A Helical Minibinder for a Bacterial Smr Domain-Containing Protein

The starting design was an 83-residue helical minibinder that lay against a bacterial Smr domain-containing protein, touching it with its first, second and fourth helices. The structures, and every verdict on binding drawn from their interfaces, were computed rather than measured.

The target sequence: MVKIKRETYTLEMQDVKTETRLDLHEKRVHEVEELLSKFIDRAIINDLERLVVIHGKGSGRVQREVWRYLESNPAVSSYEFAGTREGSYGATVVILK

The starting binder: MRRLSEEDREELLRIGEEYAEKDPERAEAIFEELFRAIEEIEEIREEAYEEIVRRAISILRSAGTTYALMFVRNYKRALRRAQ

Predicted starting complex, target first:
Amino acid sequence: MVKIKRETYTLEMQDVKTETRLDLHEKRVHEVEELLSKFIDRAIINDLERLVVIHGKGSGRVQREVWRYLESNPAVSSYEFAGTREGSYGATVVILK
Amino acid sequence: MRRLSEEDREELLRIGEEYAEKDPERAEAIFEELFRAIEEIEEIREEAYEEIVRRAISILRSAGTTYALMFVRNYKRALRRAQ
């Protein structure tokens, strides 16, 4: 059984910059949910509204897993492919509630 | 900074152990973000702080992590408007 370490309850402020972009194009499908959920959780707490998730075009497997997860996440208001300046069909824009 | 009561700390540890059995990396991230957000709440009465912590824990247990984080965020939004 894995326990939450004591250090987990003592937050460390390492960087005040807030990331609005997550790059998953080199990740495998089974890694998507973990990375994406952590990214969105951090975005919620930092009160962010608009995120960009880069997944690539390829076979579409990563993109479909990203959209599957976004559909199930109650903090997501909407999502759509990015515009040409943000990666087009290789990226998804996520709007939070 | 406020400290969790002994009772609330024990309850949070119990929940963390449940999540750590299923998804240990996500459990750690969730509690890190949730604790940070709660500890950033300032200038409130002790009773209000304790209520927020217990409410967040209750939501975490009944509805899950995303809803608990949204609750804390929404509370912080409301505090900013009241100031």

Helix 1 of the binder rested on the target's V2 and Y9. Helix 2 reached the target's Y9 and L11 and ran along a helical surface bearing K38, R42 and I45. Helix 4 covered the target's D41, I44 and I45, along with the loop residues D47, P74, A75 and K97. Each round tested substitutions in the incumbent, the best design up to that point.

Round one combined E28->R in helix 2 with K76->A in helix 4, and the variant was far inferior by the score. It could not be placed on the target with confidence. The binder's E28 had made no stable contact and its K76 had only grazed the target's I45, so the contacts did not explain the loss.

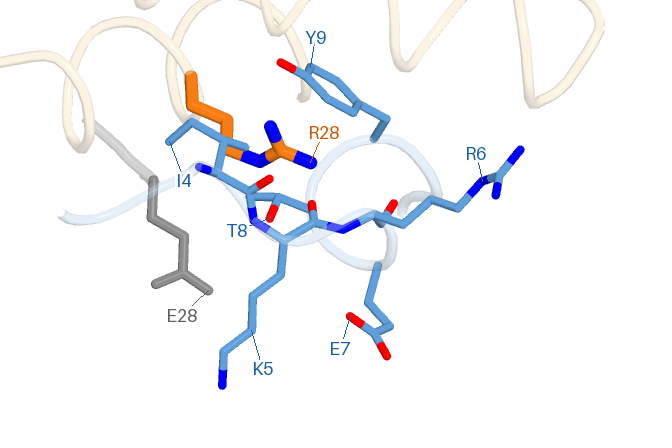
E28->R laid onto the earlier pose near target residues I4 to Y9, with the old side chain gray, the new one orange and the target's residues blue. Only one of the repeated predictions is pictured each time, with dashes for its possible hydrogen bonds; some don't hold up in repeat predictions, and the text doesn't count them.

In round two, M70->G was predicted to bind far more weakly, again without a reliable pose. This helix 4 methionine had nestled against the target's I44 and A75. Glycine has no side chain to cover that greasy patch and also tends to loosen helices, and either effect could have contributed.

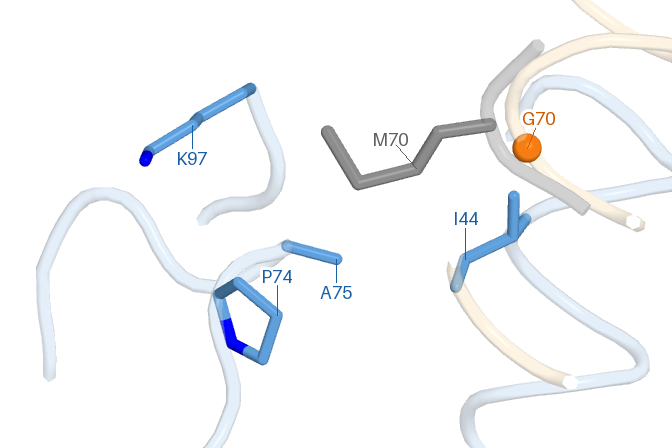
M70->G laid onto the earlier pose, with the target's I44, P74, A75 and K97.

Round three paired E28->R with Y67->H in helix 4. The result was far superior by the score and became the incumbent. The binder took a different pose, yet its R28 had no lasting contact, and its H67 lay on the target's P74 as the tyrosine had. Both rings suit a proline surface. These contacts did not account for the gain, and neither substitution could be credited alone.

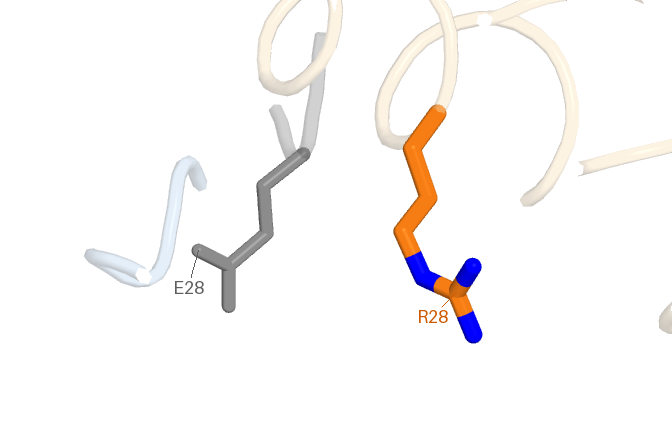
E28->R, with the old binder laid onto the new pose and no target residue close enough to draw.

With K22->F in helix 1 and R73->A in helix 4, round four gave much weaker predicted binding. Binder position 22 stayed clear of the target. R73, however, had touched the target's I44, I45 and D47 and hydrogen-bonded to the backbone of K97. In a shifted pose, alanine kept only the isoleucine contacts, which made the loss of arginine's long polar reach the likelier cause.

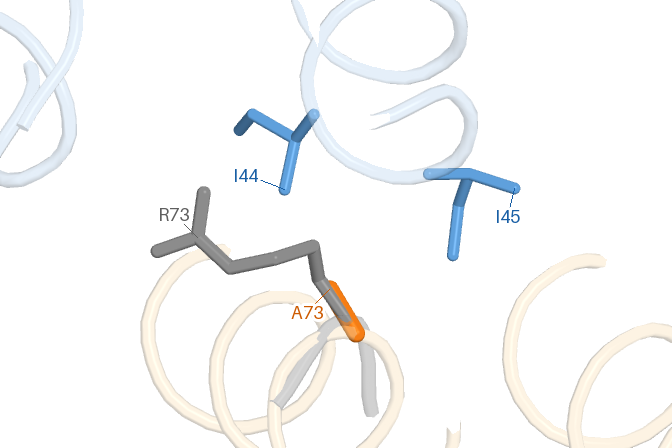
R73->A beside the target's I44 and I45, with the old binder laid onto the new pose.

Round five tried R26->F in helix 2, which was inferior by the score. The arginine had leaned on the target's D41 and formed a salt bridge with it. The pose moved and the phenylalanine found no stable partner. Although the binder's M70 gained contact with the target's I44, that apparently did not repay the lost charge pair.

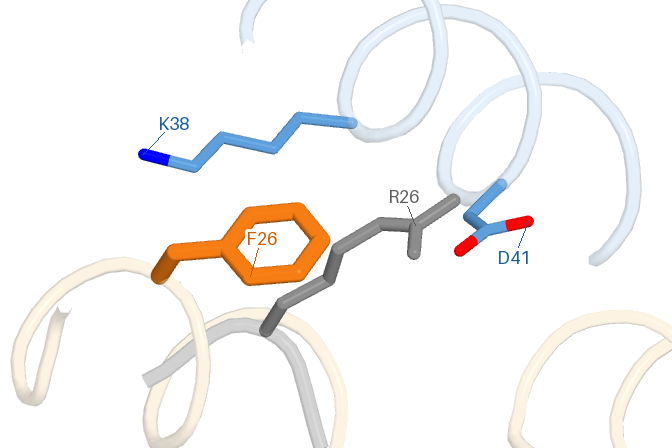
R26->F near the target's K38 and D41, with the old binder laid onto the new pose.

Round six brought E33->W in helix 2 and A63->G in helix 3. Predicted binding was tighter, and both were carried forward. Like the glutamate, the tryptophan lay against the target's I45, but it added a hydrogen bond to that residue's backbone. An indole offers both a broad nonpolar face and a donor, making it the plausible contributor, though the remote G63 was never tested separately.

The pose also shifted. The binder's D23 formed a salt bridge with the target's K38, and its R26 reached S37 and K38. In helix 4, L69 let go of the target's I44, V72 of I45, and R73 of D47.

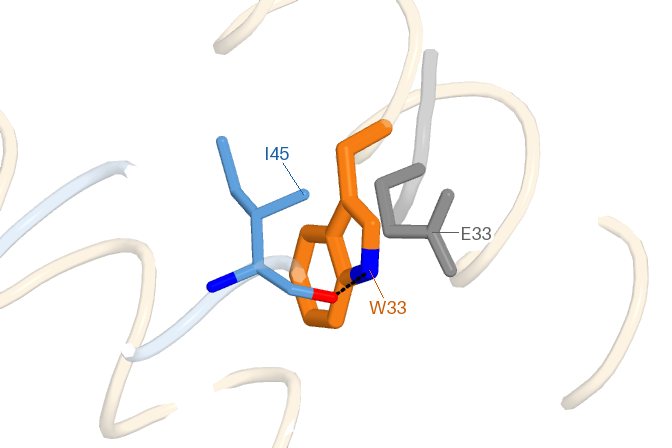
E33->W at the target's I45, with the old binder laid onto the new pose.

The substitution in round seven, E32->R in helix 2, left the score essentially unchanged, so the incumbent stayed. The glutamate had rested on the target's Y9, uncomfortably near the like charge of E12. Arginine held no steady contact, perhaps giving up a little packing and a little repulsion in equal measure.

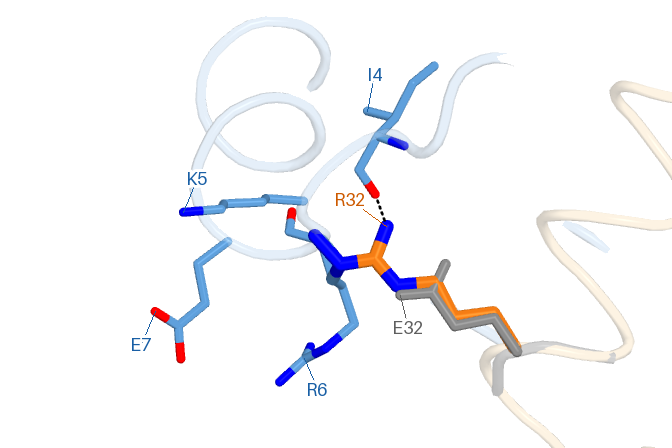
E32->R with target residues I4 to E7, the old binder laid onto the new pose.

In round eight, A27->R and R36->Q, both in helix 2, proved far inferior by the score. Neither position had been in steady contact, and the new glutamine merely brushed the target's M13. But the binder moved: its D23 and R26 lost their interactions with the target's K38, and its T65 lost a hydrogen bond to D41. New contacts from the binder's R73 and R80 to the target's D47 seemed a poor exchange.

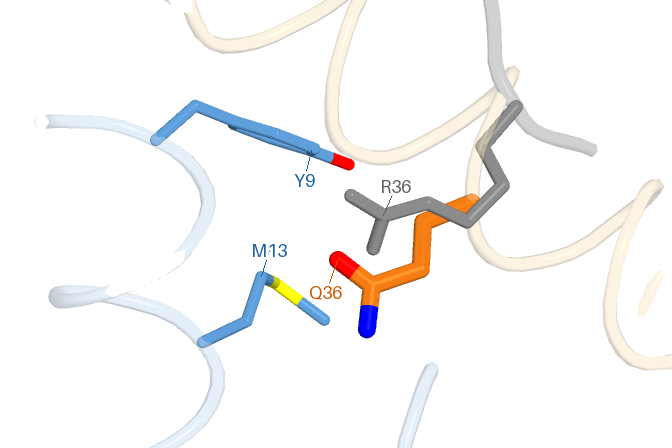
R36->Q with the target's Y9 and M13.

Round nine joined E32->I to L69->Y in helix 4, and predicted binding weakened greatly. The isoleucine lay on the target's E12 and M13, while the tyrosine added I44 to the leucine's partners, D41 and I45. The pose shifted, giving helix 2 new contacts with the target's K38, R42 and I45, but the binder's D23 and R26 again came away from K38. The bulkier ring may have displaced the binder, although the isoleucine could share the blame.

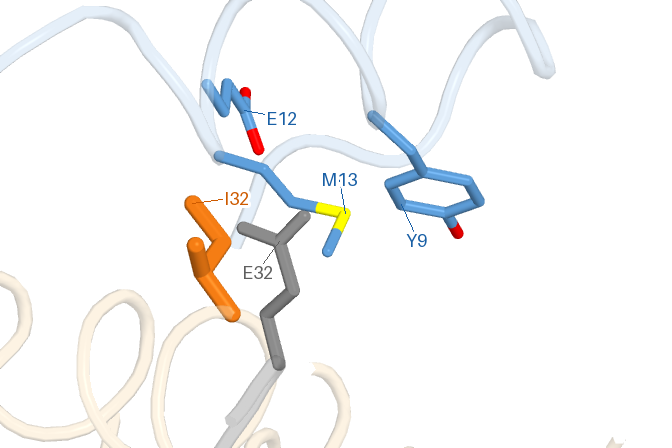
E32->I with the target's Y9, E12 and M13.

R26->K together with E32->R, in round ten, was inferior by the score. This time the binder's R32 stayed on the target's Y9 and made a salt bridge with E12. Lysine preserved the contacts with the target's K38 and D41 but missed arginine's hydrogen bond to S37. Since E32->R alone had been neutral, suspicion fell on the shorter lysine, with its more limited hydrogen bonding.

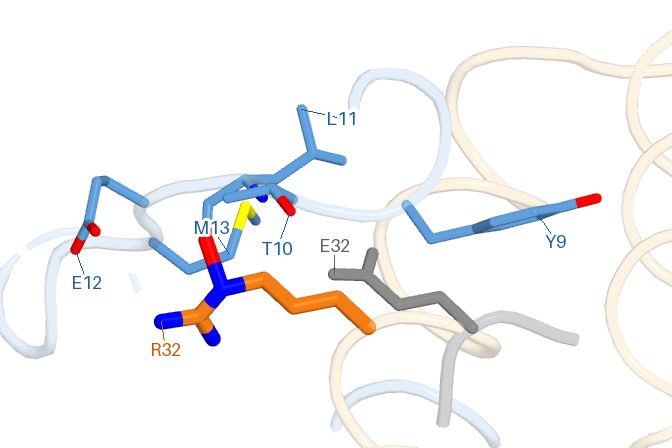
E32->R beside target residues Y9 to M13.

Round eleven introduced E32->P, and the variant was predicted to bind more weakly. Contact with the target's Y9 vanished, but it had also vanished harmlessly in round seven. More probably, proline disturbed helix 2, since it cannot donate a backbone hydrogen bond. The binder's T65 also lost its bond to the target's D41, while its E25 gained a salt bridge with K38.

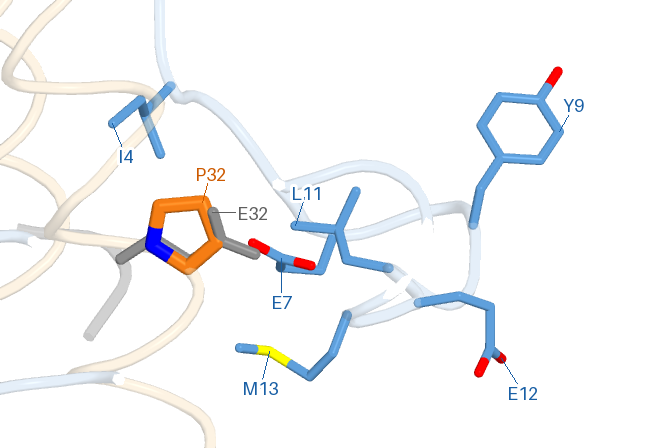
E32->P with the target's I4, E7, Y9, L11, E12 and M13.

Round twelve returned to R26->F, which was superior by the score and gave a new incumbent. The hydrogen bond to the target's S37 and the salt bridge with D41 were gone, but the ring settled against K38 and D41. The binder's D23 gained packing on K38, and its I30 on the target's I45. Charged side chains have nonpolar stems that a ring can cover. The same substitution had found no partner in round five, so its value apparently depended on the pose reached in round six.

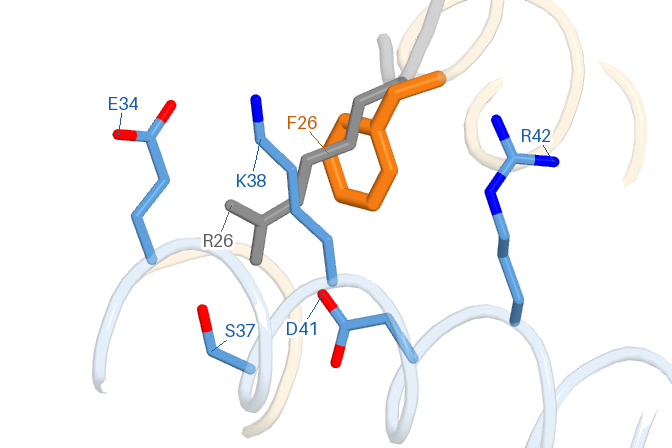
R26->F with the target's E34, S37, K38, D41 and R42.

For round thirteen, E25->D in helix 2 came with L69->Q, and the pair was predicted to bind much more weakly. Binder position 25 only skimmed the target's R42 in either form. The glutamine touched the target's D41 and I44 and hydrogen-bonded to the D41 backbone, but abandoned I45. The binder's W33 lost its bond to I45 too, while its L13 picked up the target's Y9. A polar amide was probably a poor replacement for leucine over this hydrophobic spot.

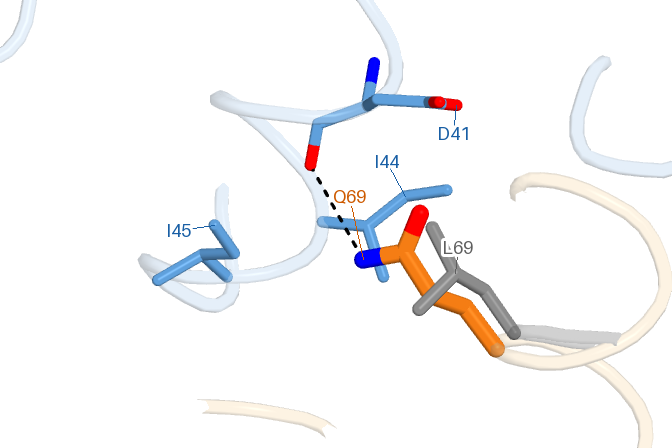
L69->Q with the target's D41, I44 and I45, the old binder laid onto the new pose.

Round fourteen made H67->Y and A68->G in helix 4. Predicted binding was about the same, and neither was kept. Tyrosine sat on the target's P74 as histidine had, suggesting that either ring would serve, and binder position 68 stayed out of the interface. The binder's M70 traded the target's I44 and K97 for P74, while its R73 took up I44.

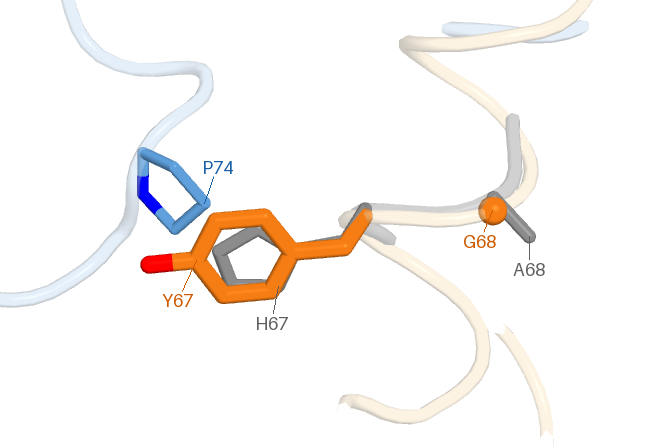
H67->Y and A68->G near the target's P74, with the old binder laid onto the new pose.

In round fifteen, D23->A in the loop before helix 2 and T65->E in helix 4 were together far inferior by the score. Alanine gave up the salt bridge and packing with the target's K38. Glutamate replaced a hydrogen bond to the target's D41 with a nearby like charge. As the pose slid, the binder's F26 and I30 left D41, and I30 left I45, despite some new packing elsewhere. Either substitution could have done the harm.

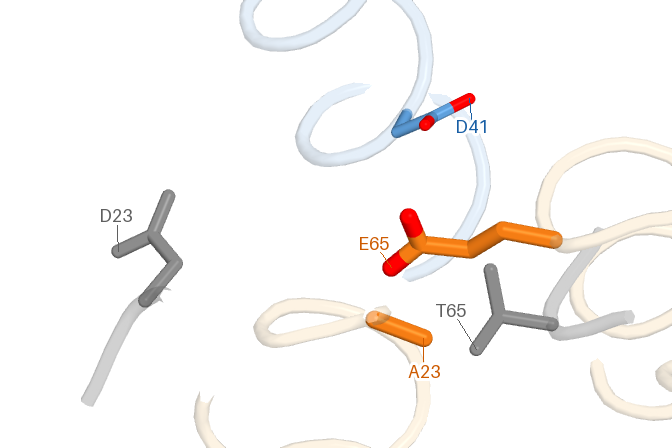
T65->E and D23->A with the target's D41, the old binder laid onto the new pose.

Round sixteen combined L69->N and R73->H, and predicted binding fell sharply. No trustworthy pose emerged. The leucine had covered the target's D41 and I45, and the arginine had bonded to the backbone of K97. Asparagine is small and polar, and histidine has less reach than arginine, so both anchors may have gone at once.

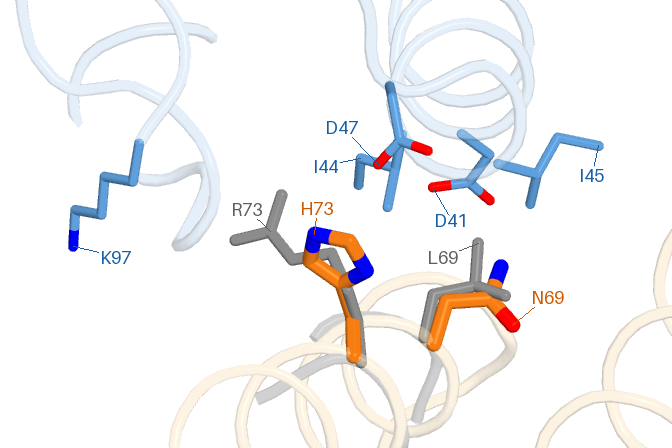
L69->N and R73->H laid onto the earlier pose, with the target's D41, I44, I45, D47 and K97.

A29->I in helix 2 and R77->A in helix 4 left the variant in round seventeen level by the score, and the incumbent stood. Isoleucine only grazed the target's R42 and I45, as alanine had. The pose shifted, and the binder's R77 salt bridge with the target's D47 disappeared at no net cost. That bridge seemed dispensable, unless the accompanying rearrangement compensated for it.

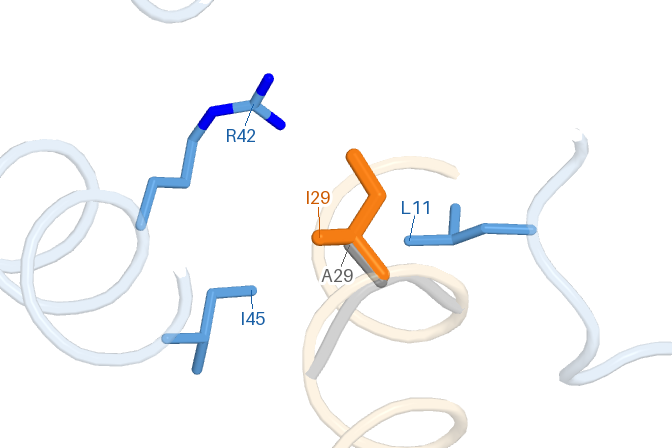
A29->I with the target's L11, R42 and I45, the old binder laid onto the new pose.

Round eighteen tested F26->A with R77->Q, and the score judged it inferior. Glutamine also dropped the bridge to the target's D47, a loss tolerated in the previous round. That pointed toward the alanine, which scarcely reached the target's K38 and R42 where the ring had covered K38 and D41. The binder's D23 and I30 also lost the packing they had gained when the phenylalanine arrived.

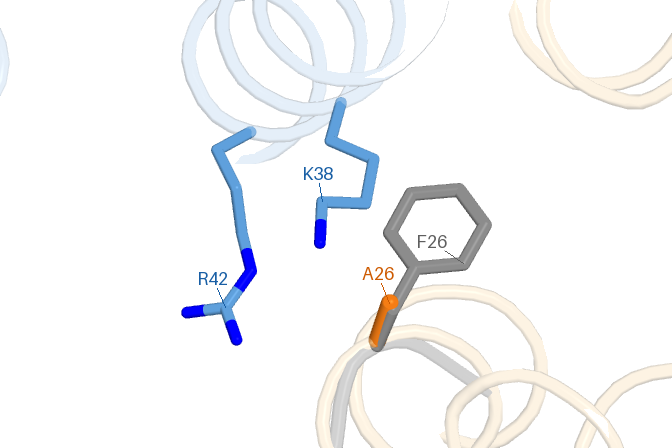
F26->A near the target's K38 and R42, with the old binder laid onto the new pose.

The best design overall was therefore the one from round twelve, carrying R26->F, E28->R, E33->W, A63->G and Y67->H. It was far superior to the start by the score, and its interface was predicted with confidence.

Its sequence: MRRLSEEDREELLRIGEEYAEKDPEFARAIFEWLFRAIEEIEEIREEAYEEIVRRAISILRSGGTTHALMFVRNYKRALRRAQ

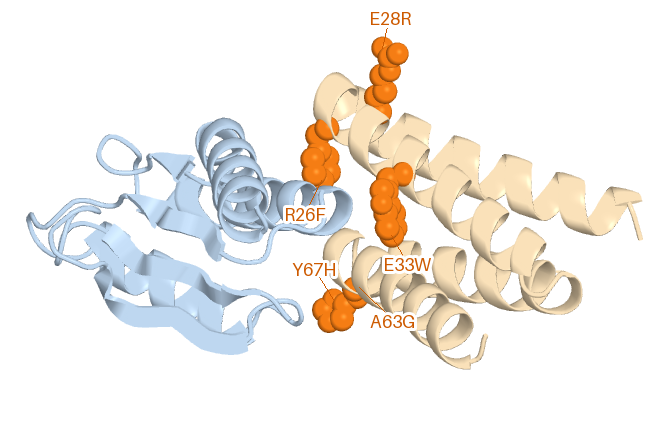
The whole final complex, with the target pale blue, the binder pale orange and the side chains that differ from the start as orange spheres.

For this target, the predictions favored a binder whose helices 2 and 4 covered the surface formed by the target's K38, D41, I44 and I45. Along helix 2, that meant a large ring at binder position 26 against K38 and D41, provided the pose brought it within reach, with I30 over D41 and I45, and W33 both covering I45 and bonding to its backbone. Just before that helix, the binder's acidic D23 met the target's K38.

On helix 4, the favored arrangement had the binder's T65 and T66 hydrogen-bonding to the target's D41, and a histidine or tyrosine at 67 on the target's P74. Medium-sized hydrophobic residues filled the center, with the binder's L69 on the target's D41 and I45, and its M70 on I44, A75 and K97. The binder's long R73 reached the K97 backbone. Charge pairs with the target's E12 and D47 appeared to matter less.

The predictions disfavored glycine at binder position 70 and proline at 32. With less certainty, because these substitutions came in pairs, they also argued against a polar or bulkier residue at 69, a shorter one at 73, alanine or lysine at 26, losing the acid at 23, and placing an acid at 65 beside the target's D41.